The starting design was a 125-residue nanobody directed at a DUF5615 domain-containing protein from a Pyrinomonadaceae bacterium. All structures and binding effects described here come from computation, not measurement. Numbering runs sequentially along each chain, without an antibody scheme.

Target sequence: MKKKILLDHCLDWRLERYLPGHKVVTALDMGWDKVKNGALLSLAEGESFEVFITADQNLQYQQNLSGRTISIIVLVTQRNVLASLIPLAPKVLLTLETIQPGELVEVSA

Starting nanobody: QVQLQESGGGLVQAGGSLRLSCAASGRTDDINAMGWFRKAPGKEREFVAAIGIIGDRPYYADSVKGRFAFSRDNAKNTVYLQMNSLKPEDTAVYYCVAERRSYYGAIVPGVDLYWGQGTQVTVSS

Here is the predicted structure of the unmutated complex.
């Protein structure tokens, strides 16, 4: 299913090339690069984003996801660089087909 | 823990059709999605299609949309890829993939992918 995806500004925007057929927009392009996580999720929901992709592993401890319509994919790598993110793309693509509103799924190598 | 067996590949002329099958065995109760990727020589592995275990609307890469049809037979733990209007650029090894994850509340601490051995599809001019 095609998803509208918000990509955290700390992730390399070129990751979009490895998520074909989805609509990927960065938080920087939305002007939300300095918005705090809870407010960011609320803004994203207001713009009908379905999935937020981030490298922030602490999000689950800081946010109550109950009742949210947006889902979260957390990319877990030792280095936040494109070369380390590309191998995760197959897992992200399959996760996008099963992720439910308000879920947080951690994806690592 | 999950074994995938592909079948149905082969040689076909451009414009022809093939149907790929992928049968899953082992710990299939935790499969959340199945899909197809393909690898042509000198190219990166490319996403083709996927379907969630609960949903019945498959998702397709733009290059195959309208020509390929993904389906699932839950009773046999088998997925199919019906490939129509085949083109030489569809030539590749096609790999079935399954995503397995453990659910625990709203937080899923990781997912695993299981890959089949691949089946060769060759489309001649």
């Amino acid at each position: 299913m095609k998803k509208k995806i918000l990509l955290d500004h700390c992730l390399d925007w070129r990751l979009e090339r490895y998520l074909p057929g989805h609509k990927v927009v960065t938080a920087l392009d939305m002007g939300w690069d300095k918005v705090k996580n809870g407010a960011l999720l609320s803004l994203a929901e207001g713009e009908s984003f379905e999935v937020f992709i981030t490298a922030d592993q602490n999000l689950q401890y800081q946010q109550n996801l109950s009742g949210r319509t947006i889902s979260i994919i957390v990319l877990v790598t030792q280095r936040n660089v494109l070369a380390s993110l590309i191998p995760l793309a197959p897992k992200v693509l399959l996760t996008l087909e099963t992720i439910q509103p308000g879920e947080l799924v951690e994806v690592s190598a | 823990q999950v074994q995938l067996q592909e079948s149905g590949g082969g040689l076909v002329q451009a414009g022809g059709s093939l149907r790929l099958s992928c049968a899953a065995s082992g710990r299939t109760d935790d499969i959340n999605a199945m899909g197809w990727f393909r690898k042509a020589p000198g190219k990166e592995r490319e996403f083709v299609a996927a379907i969630g275990i609960i949903g019945d609307r498959p998702y397709y890469a733009d290059s195959v949309k309208g020509r390929f049809a993904f389906s699932r037979d839950n009773a046999k733990n088998t997925v199919y890829l019906q490939m129509n209007s085949l083109k030489p650029e569809d030539t590749a090894v096609y790999y079935c993939v399954a995503e397995r994850r453990s659910y625990y509340g709203a937080i899923v601490p990781g997912v695993d992918l299981y890959w089949g051995q691949g089946t060769q599809v060759t489309v001649s001019s």

The nanobody lay across the target helix spanning P90 to T98. Binder A33, V97, E99, L113 and framework residues F37, F47 and W115 covered this helix. CDR3 paired its backbone with target strand residues L104 and E106, and binder R101 formed a salt bridge with target E103. In CDR2, Y59 reached the target's N-terminus and P20–H22 loop.

## Step 1: position 109

Under the P109->A variant, interaction with the target was predicted to be disfavoured. Both residues only grazed target E106. Nearby in CDR3, A106 lost its backbone hydrogen bond to target L104 and E99 stopped packing on target T95, although R101 gained a bond to the T95 backbone. Proline may have helped hold this version of the loop in shape.

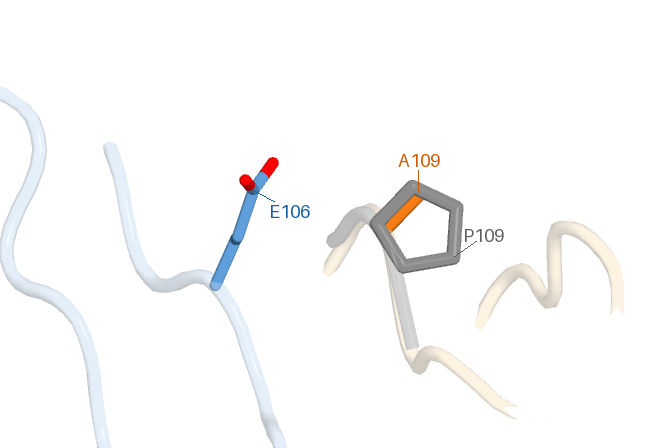
P109->A beside target E106, with the old side chain gray, the new one orange and target residues blue. These views use one predicted model apiece and draw its polar contacts as dashes; some don't hold up in repeat predictions, and the text doesn't count them.

## Step 2: positions 52 and 57

With the reference (the best design so far) as the baseline, G52->Y + R57->L sharply lowered predicted affinity. In CDR2, G52 had lain at the edge of target E97 and T98, and R57 near target M1. The variant could not be placed reliably. Tyrosine may have crowded the helix, but the mutations were not separated.

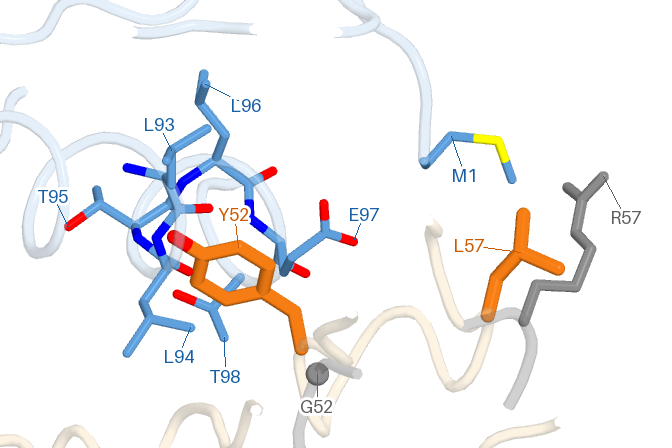
G52->Y + R57->L laid onto the earlier pose, with target M1 and L93–T98.

## Step 3: position 59

The outcome of Y59->L was a predicted gain in binding, and the variant became the reference. Tyrosine had packed against target M1, K2, G21, H22 and E97 and hydrogen-bonded to the P20–H22 backbone. Leucine retained only the packing on G21 and H22, while binder F47 gained contact with target P20. The smaller side chain may have let the framework settle closer, though the contacts alone did not explain the gain.

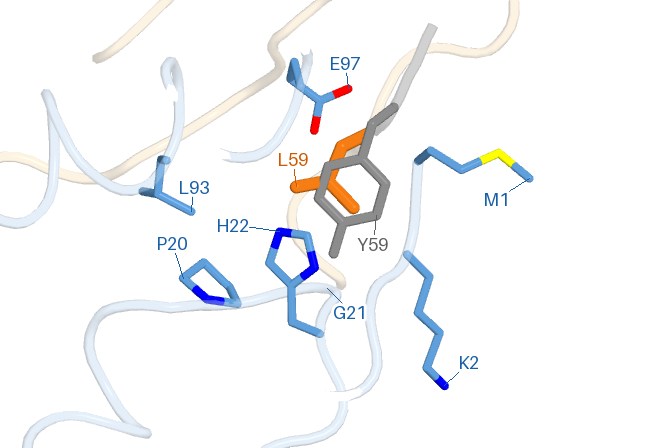
Y59->L with target M1, K2, P20–H22 and E97.

## Step 4: positions 59 and 106

Under L59->W + A106->Y, the modelled interaction was strongly disfavoured. Tryptophan regained the wider packing on target M1, K2 and E97, so broader contact here again failed to accompany a better result. In CDR3, Y106 lost alanine's backbone bond to target L104 and only brushed target Q60. Either mutation could have been responsible.

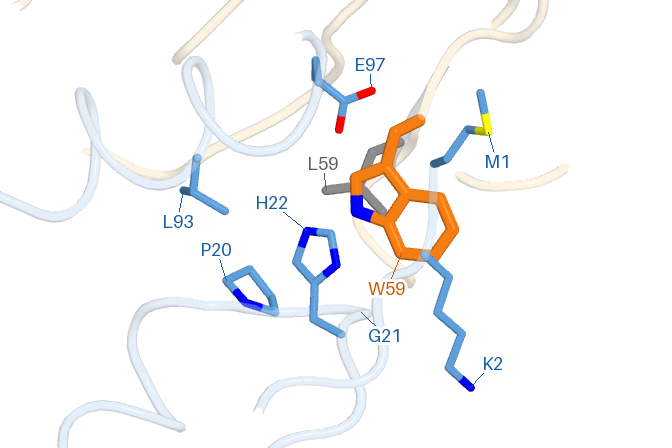
L59->W with target M1, K2, P20–H22 and E97.

## Step 5: positions 108 and 111

Relative to the reference, V108->L + V111->M greatly reduced predicted affinity and left no dependable pose. Binder V108 had paired with the backbone of target L104 and E106 and packed on V105, while binder V111 had contacted target K91. Longer side chains may have disturbed the fit of CDR3 between strand and helix.

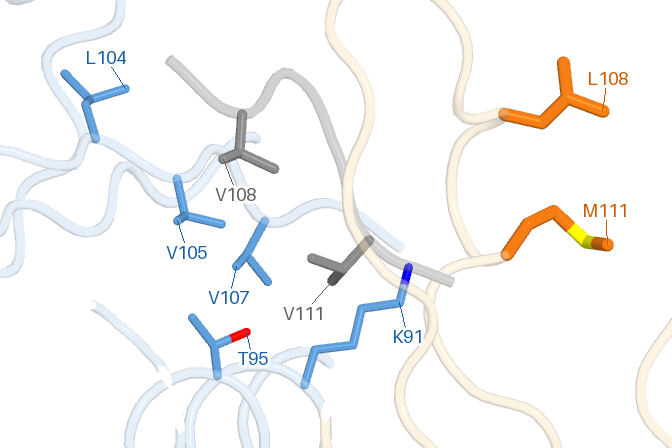
V108->L + V111->M laid onto the earlier pose, with target K91, T95, L104, V105 and V107.

## Step 6: positions 99 and 101

The result of E99->L + R101->K was a computed gain in binding, and both CDR3 mutations were carried forward. Leucine gave up glutamate's hydrogen bonds to target T95 but still packed on L94 and T95. Lysine preserved the salt bridge to target E103, which binder V108 now also touched. Removing a charge from a largely nonpolar helix face plausibly helped, although neither mutation was tested alone.

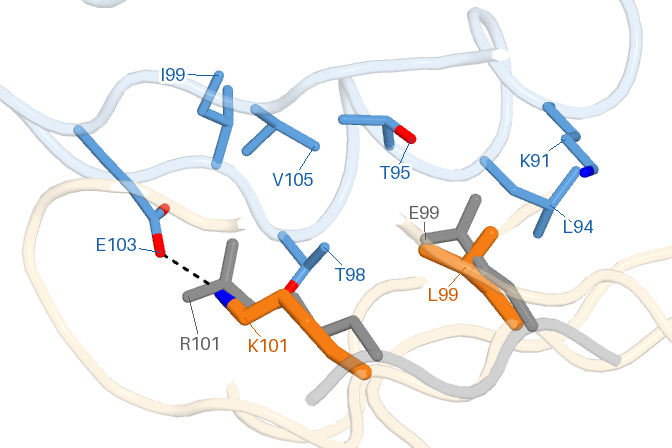
E99->L + R101->K with target L94, T95, T98 and E103.

## Step 7: position 113

Under L113->G, interaction was predicted to be heavily disfavoured. This CDR3 leucine had rested on target P90, K91 and L94, and without its side chain no credible pose emerged. That suggested it anchored the nanobody on the helix.

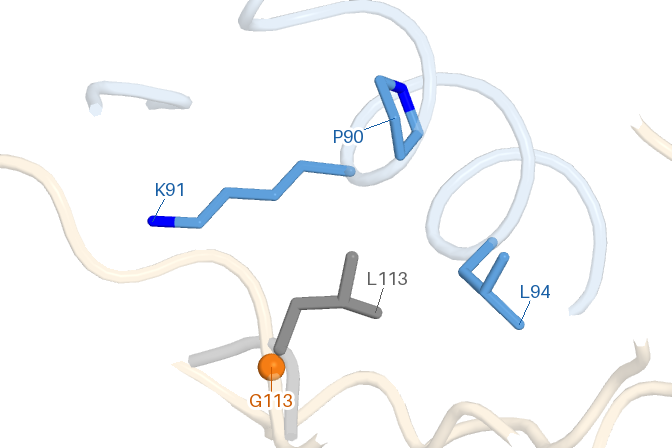
L113->G laid onto the earlier pose, with target P90, K91 and L94.

## Step 8: positions 107 and 109

Against the reference, I107->N + P109->A raised predicted affinity, and the pair was retained. Binder I107 had packed on target Q60 and L104, whereas N107 bonded to the L104 backbone, and A109 now paired with target L104 and E106. Binder A106 and V108 gave up their bonds to L104. V108 moved from target E103 onto L104, while binder Y103 gained packing on E103 and V111 on target V105.

The strand pairing had thus shifted register. Alanine offers a backbone NH that proline lacks, but the same mutation had fared worse in step 1, so any benefit apparently depended on N107 or the intervening changes.

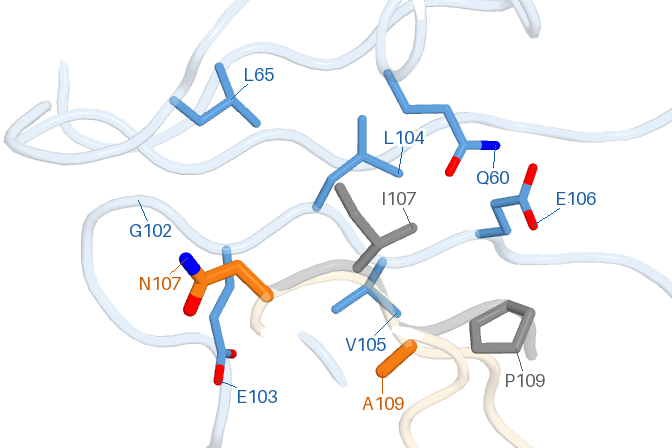
I107->N + P109->A with target Q60 and E103–E106.

## Step 9: positions 32 and 97

The outcome of N32->H + V97->L was no real change in predicted binding, and the reference stood. In CDR1, histidine added a hydrogen bond to the existing packing on target T98. Leucine in CDR3 touched target L94 as valine had, but binder F37 and L113 lost that contact. These effects may have cancelled.

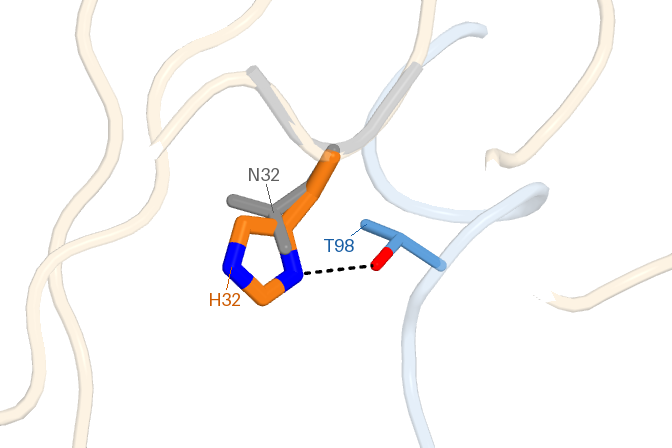
N32->H beside target T98.

## Step 10: position 113

Under L113->D, the computed interaction was strongly disfavoured, with no trustworthy pose. Aspartate replaced leucine's nonpolar contact on target P90, K91 and L94 with a short, charged group. The nearby lysine apparently could not compensate.

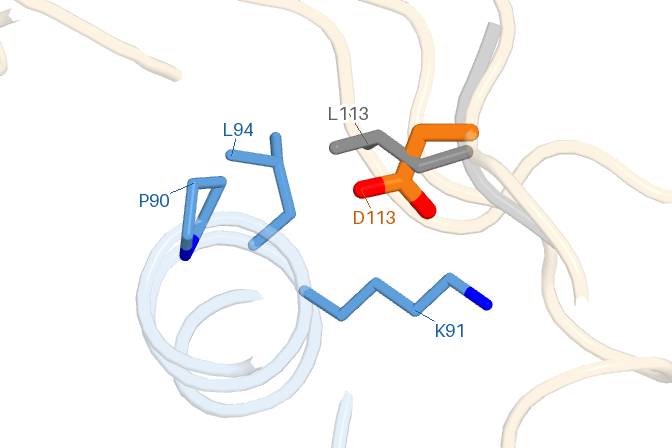
L113->D laid onto the earlier pose, with target P90, K91 and L94.

## Step 11: positions 35 and 59

Compared with the reference, G35->Y + L59->A lowered predicted affinity by a wide margin. Tyrosine in CDR1 packed on and hydrogen-bonded to target L94, which glycine had hardly reached. However, binder N32, A33 and F37 lost contacts with target T98, L94 and L93, respectively, and A59 no longer held target G21 and H22. Crowding at the helix, lost loop packing or both could account for the decline.

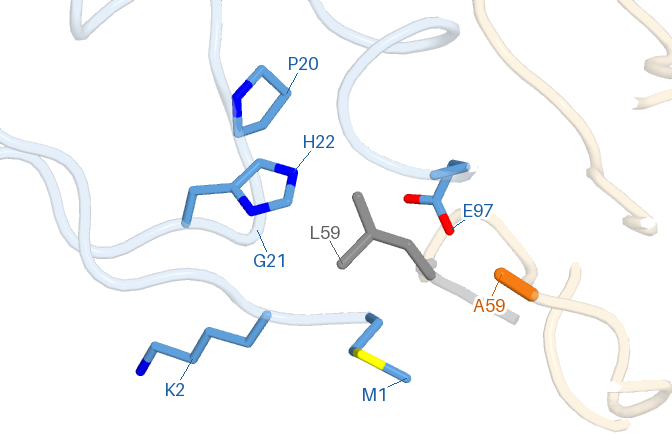
L59->A with target M1, K2, P20–H22 and E97.

## Step 12: positions 32 and 107

The result of N32->D + N107->T was a large predicted loss of binding, and the pose became uncertain. Binder N32 had packed on target T98, and N107 had bonded to the target L104 backbone. Aspartate may have been repelled by target E97, or branched threonine may have strained the strand pairing.

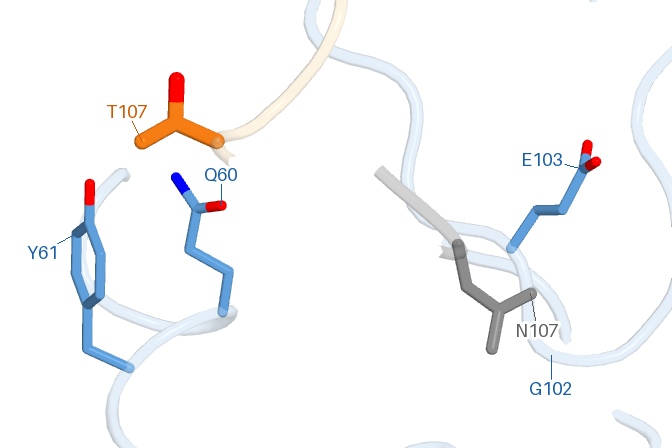
N107->T laid onto the earlier pose, with target Q60, Y61, G102 and E103.

## Step 13: position 113

Under L113->P, interaction was predicted to be severely disfavoured, and no convincing placement was found. Although nonpolar, proline is short and constrains the backbone, so it probably could not reproduce leucine's coverage of target P90, K91 and L94.

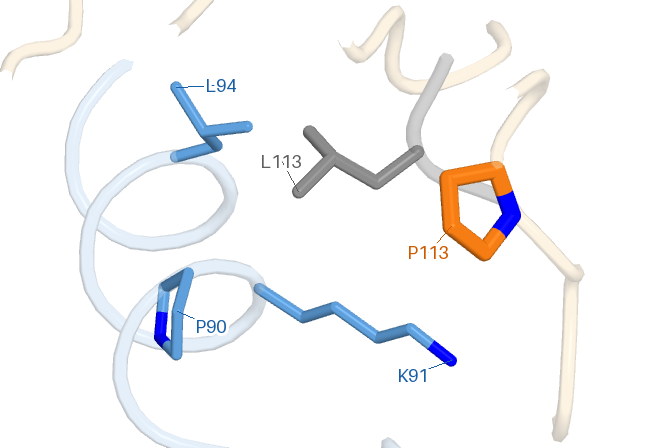
L113->P with target P90, K91 and L94.

## Step 14: positions 103 and 111

With the reference as the baseline, Y103->T + V111->I lowered modelled affinity. Binder Y103 had packed on and hydrogen-bonded to target E103, whereas threonine made no lasting contact. Isoleucine kept valine's packing on target V105 and V107 and added K91. The lost tyrosine contact seemed the likelier cause.

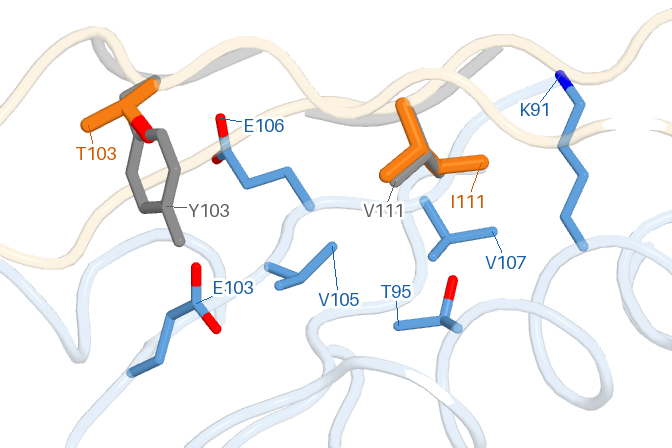
Y103->T + V111->I with target K91, E103, V105 and V107.

## Step 15: positions 103 and 111

The outcome of Y103->G + V111->K was a predicted loss of binding. Glycine scarcely reached target E103, and lysine left the nonpolar patch at target V105 and V107. The pose shifted, giving CDR2 new contacts with target M1 and K2 while binder N107 and V108 lost target L104. The N-terminal contacts apparently could not replace those along the strand.

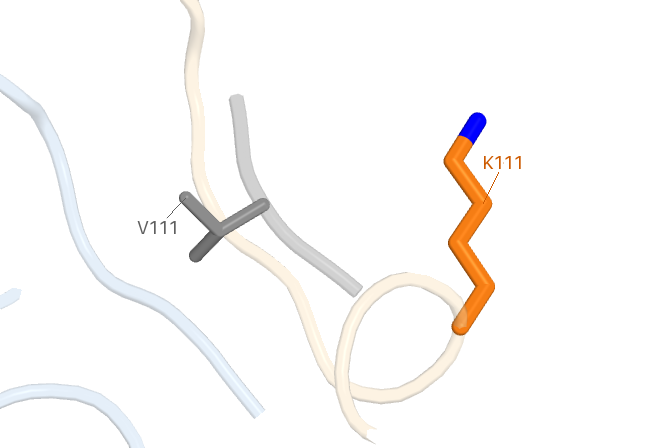
V111->K, with the old binder laid onto the new pose and no target residue close enough to draw.

## Step 16: positions 51 and 113

Under I51->L + L113->F, the predicted interaction was essentially unaffected, and neither mutation was kept. Position 51 in CDR2 stayed marginal to target E97. Phenylalanine covered target P90, K91 and L94 as leucine had, consistent with a need for a sizeable hydrophobic side chain there.

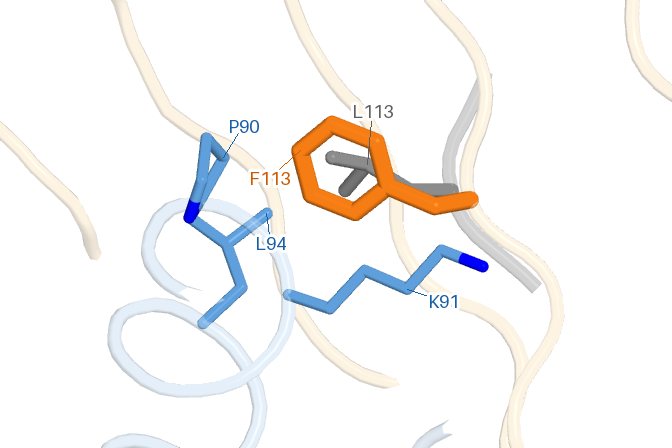
L113->F with target P90, K91 and L94.

## Step 17: positions 99 and 103

Relative to the reference, L99->F + Y103->H reduced predicted affinity. Phenylalanine extended leucine's packing to target T98, while histidine kept the hydrogen bond to target E103 but not the packing. Despite some gains elsewhere, binder A33, V108 and V111 lost target L94, L104 and V105, respectively. The added bulk or the smaller ring at 103 may have unsettled the fit.

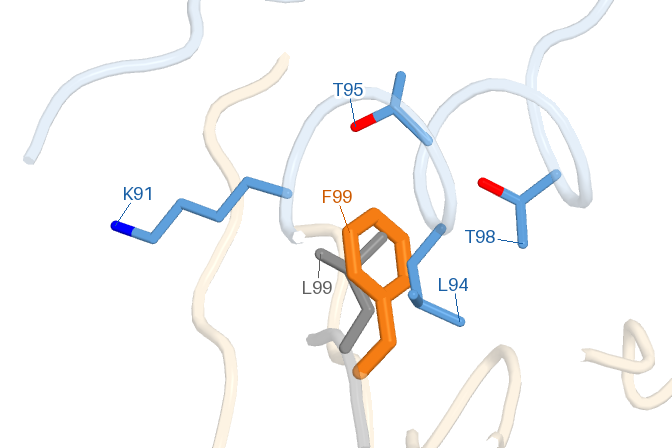
L99->F with target K91, L94, T95 and T98.

## Step 18: positions 51 and 59

The result of I51->Y + L59->E was little change in computed binding, so the reference was retained. Tyrosine, like isoleucine, only skimmed target E97. Glutamate traded leucine's packing on target G21 and H22 for contact with M1 and a hydrogen bond to the K2 backbone, suggesting that this edge accepted a polar alternative.

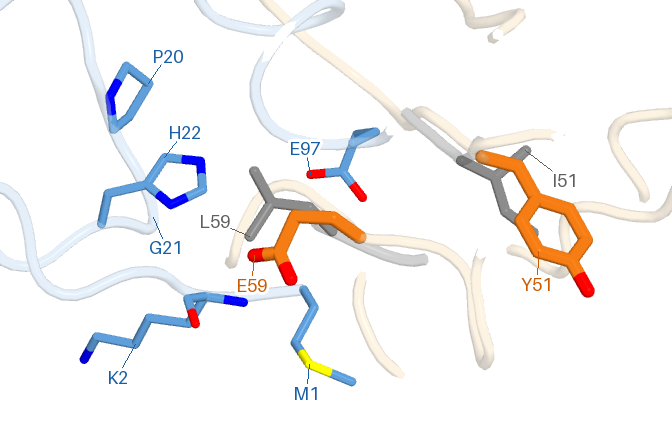
I51->Y + L59->E with target M1, K2, G21, H22 and E97.

## Step 19: positions 52 and 113

Under G52->R + L113->G, interaction was predicted to be strongly disfavoured. Arginine packed on target E97 and T98, which glycine had largely missed, but G113 retained only a faint contact with target K91. As in step 7, losing leucine's helix packing probably dominated.

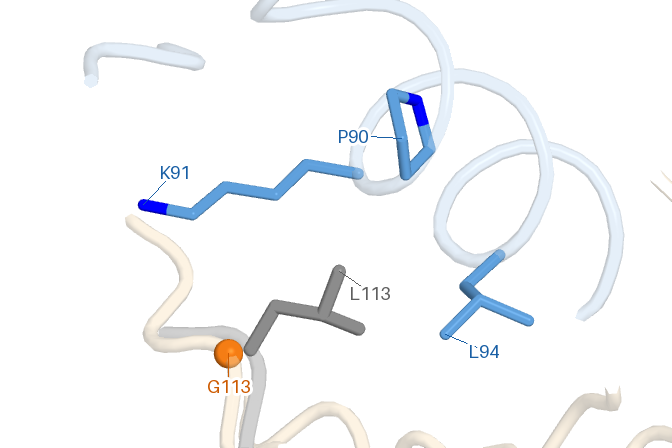
L113->G with target P90, K91 and L94.

## The resulting design

The best design came from step 8 and carried Y59->L + E99->L + R101->K + I107->N + P109->A. Its predicted binding was far better than that of the start, and its interface was modelled with confidence.

Final nanobody: QVQLQESGGGLVQAGGSLRLSCAASGRTDDINAMGWFRKAPGKEREFVAAIGIIGDRPLYADSVKGRFAFSRDNAKNTVYLQMNSLKPEDTAVYYCVALRKSYYGANVAGVDLYWGQGTQVTVSS

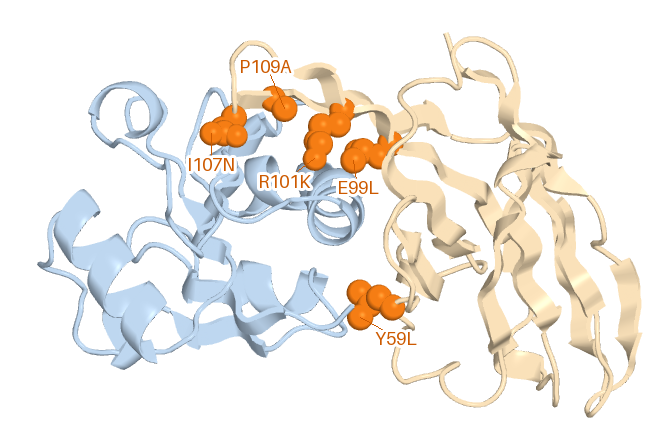
The final complex, with the target pale blue, the binder pale orange and side chains differing from the start as orange spheres.

## What the target wants

The predictions favoured nonpolar coverage of the target helix at P90, K91, L93 and L94, supplied by binder A33, F37, F47, A50, V97, L99, L113 and W115. Position 113 had the clearest requirement: leucine or phenylalanine served, whereas glycine, aspartate and proline did not.

Along the target's L104–V107 strand, they favoured backbone pairing through binder N107 and A109 together, with compact hydrophobic residues at 108 and 111. Target E103 was best met by a positive side chain at binder 101 and tyrosine at 103. At binder 59, leucine outperformed tyrosine, and glutamate appeared tolerable.

The predictions argued against bulky replacements for binder G35, G52 or A106, longer or charged residues at 108 and 111, and shortening Y103, although each was tested only alongside another mutation. Additional contacts brought no predicted benefit when they came at the expense of helix packing or strand pairing.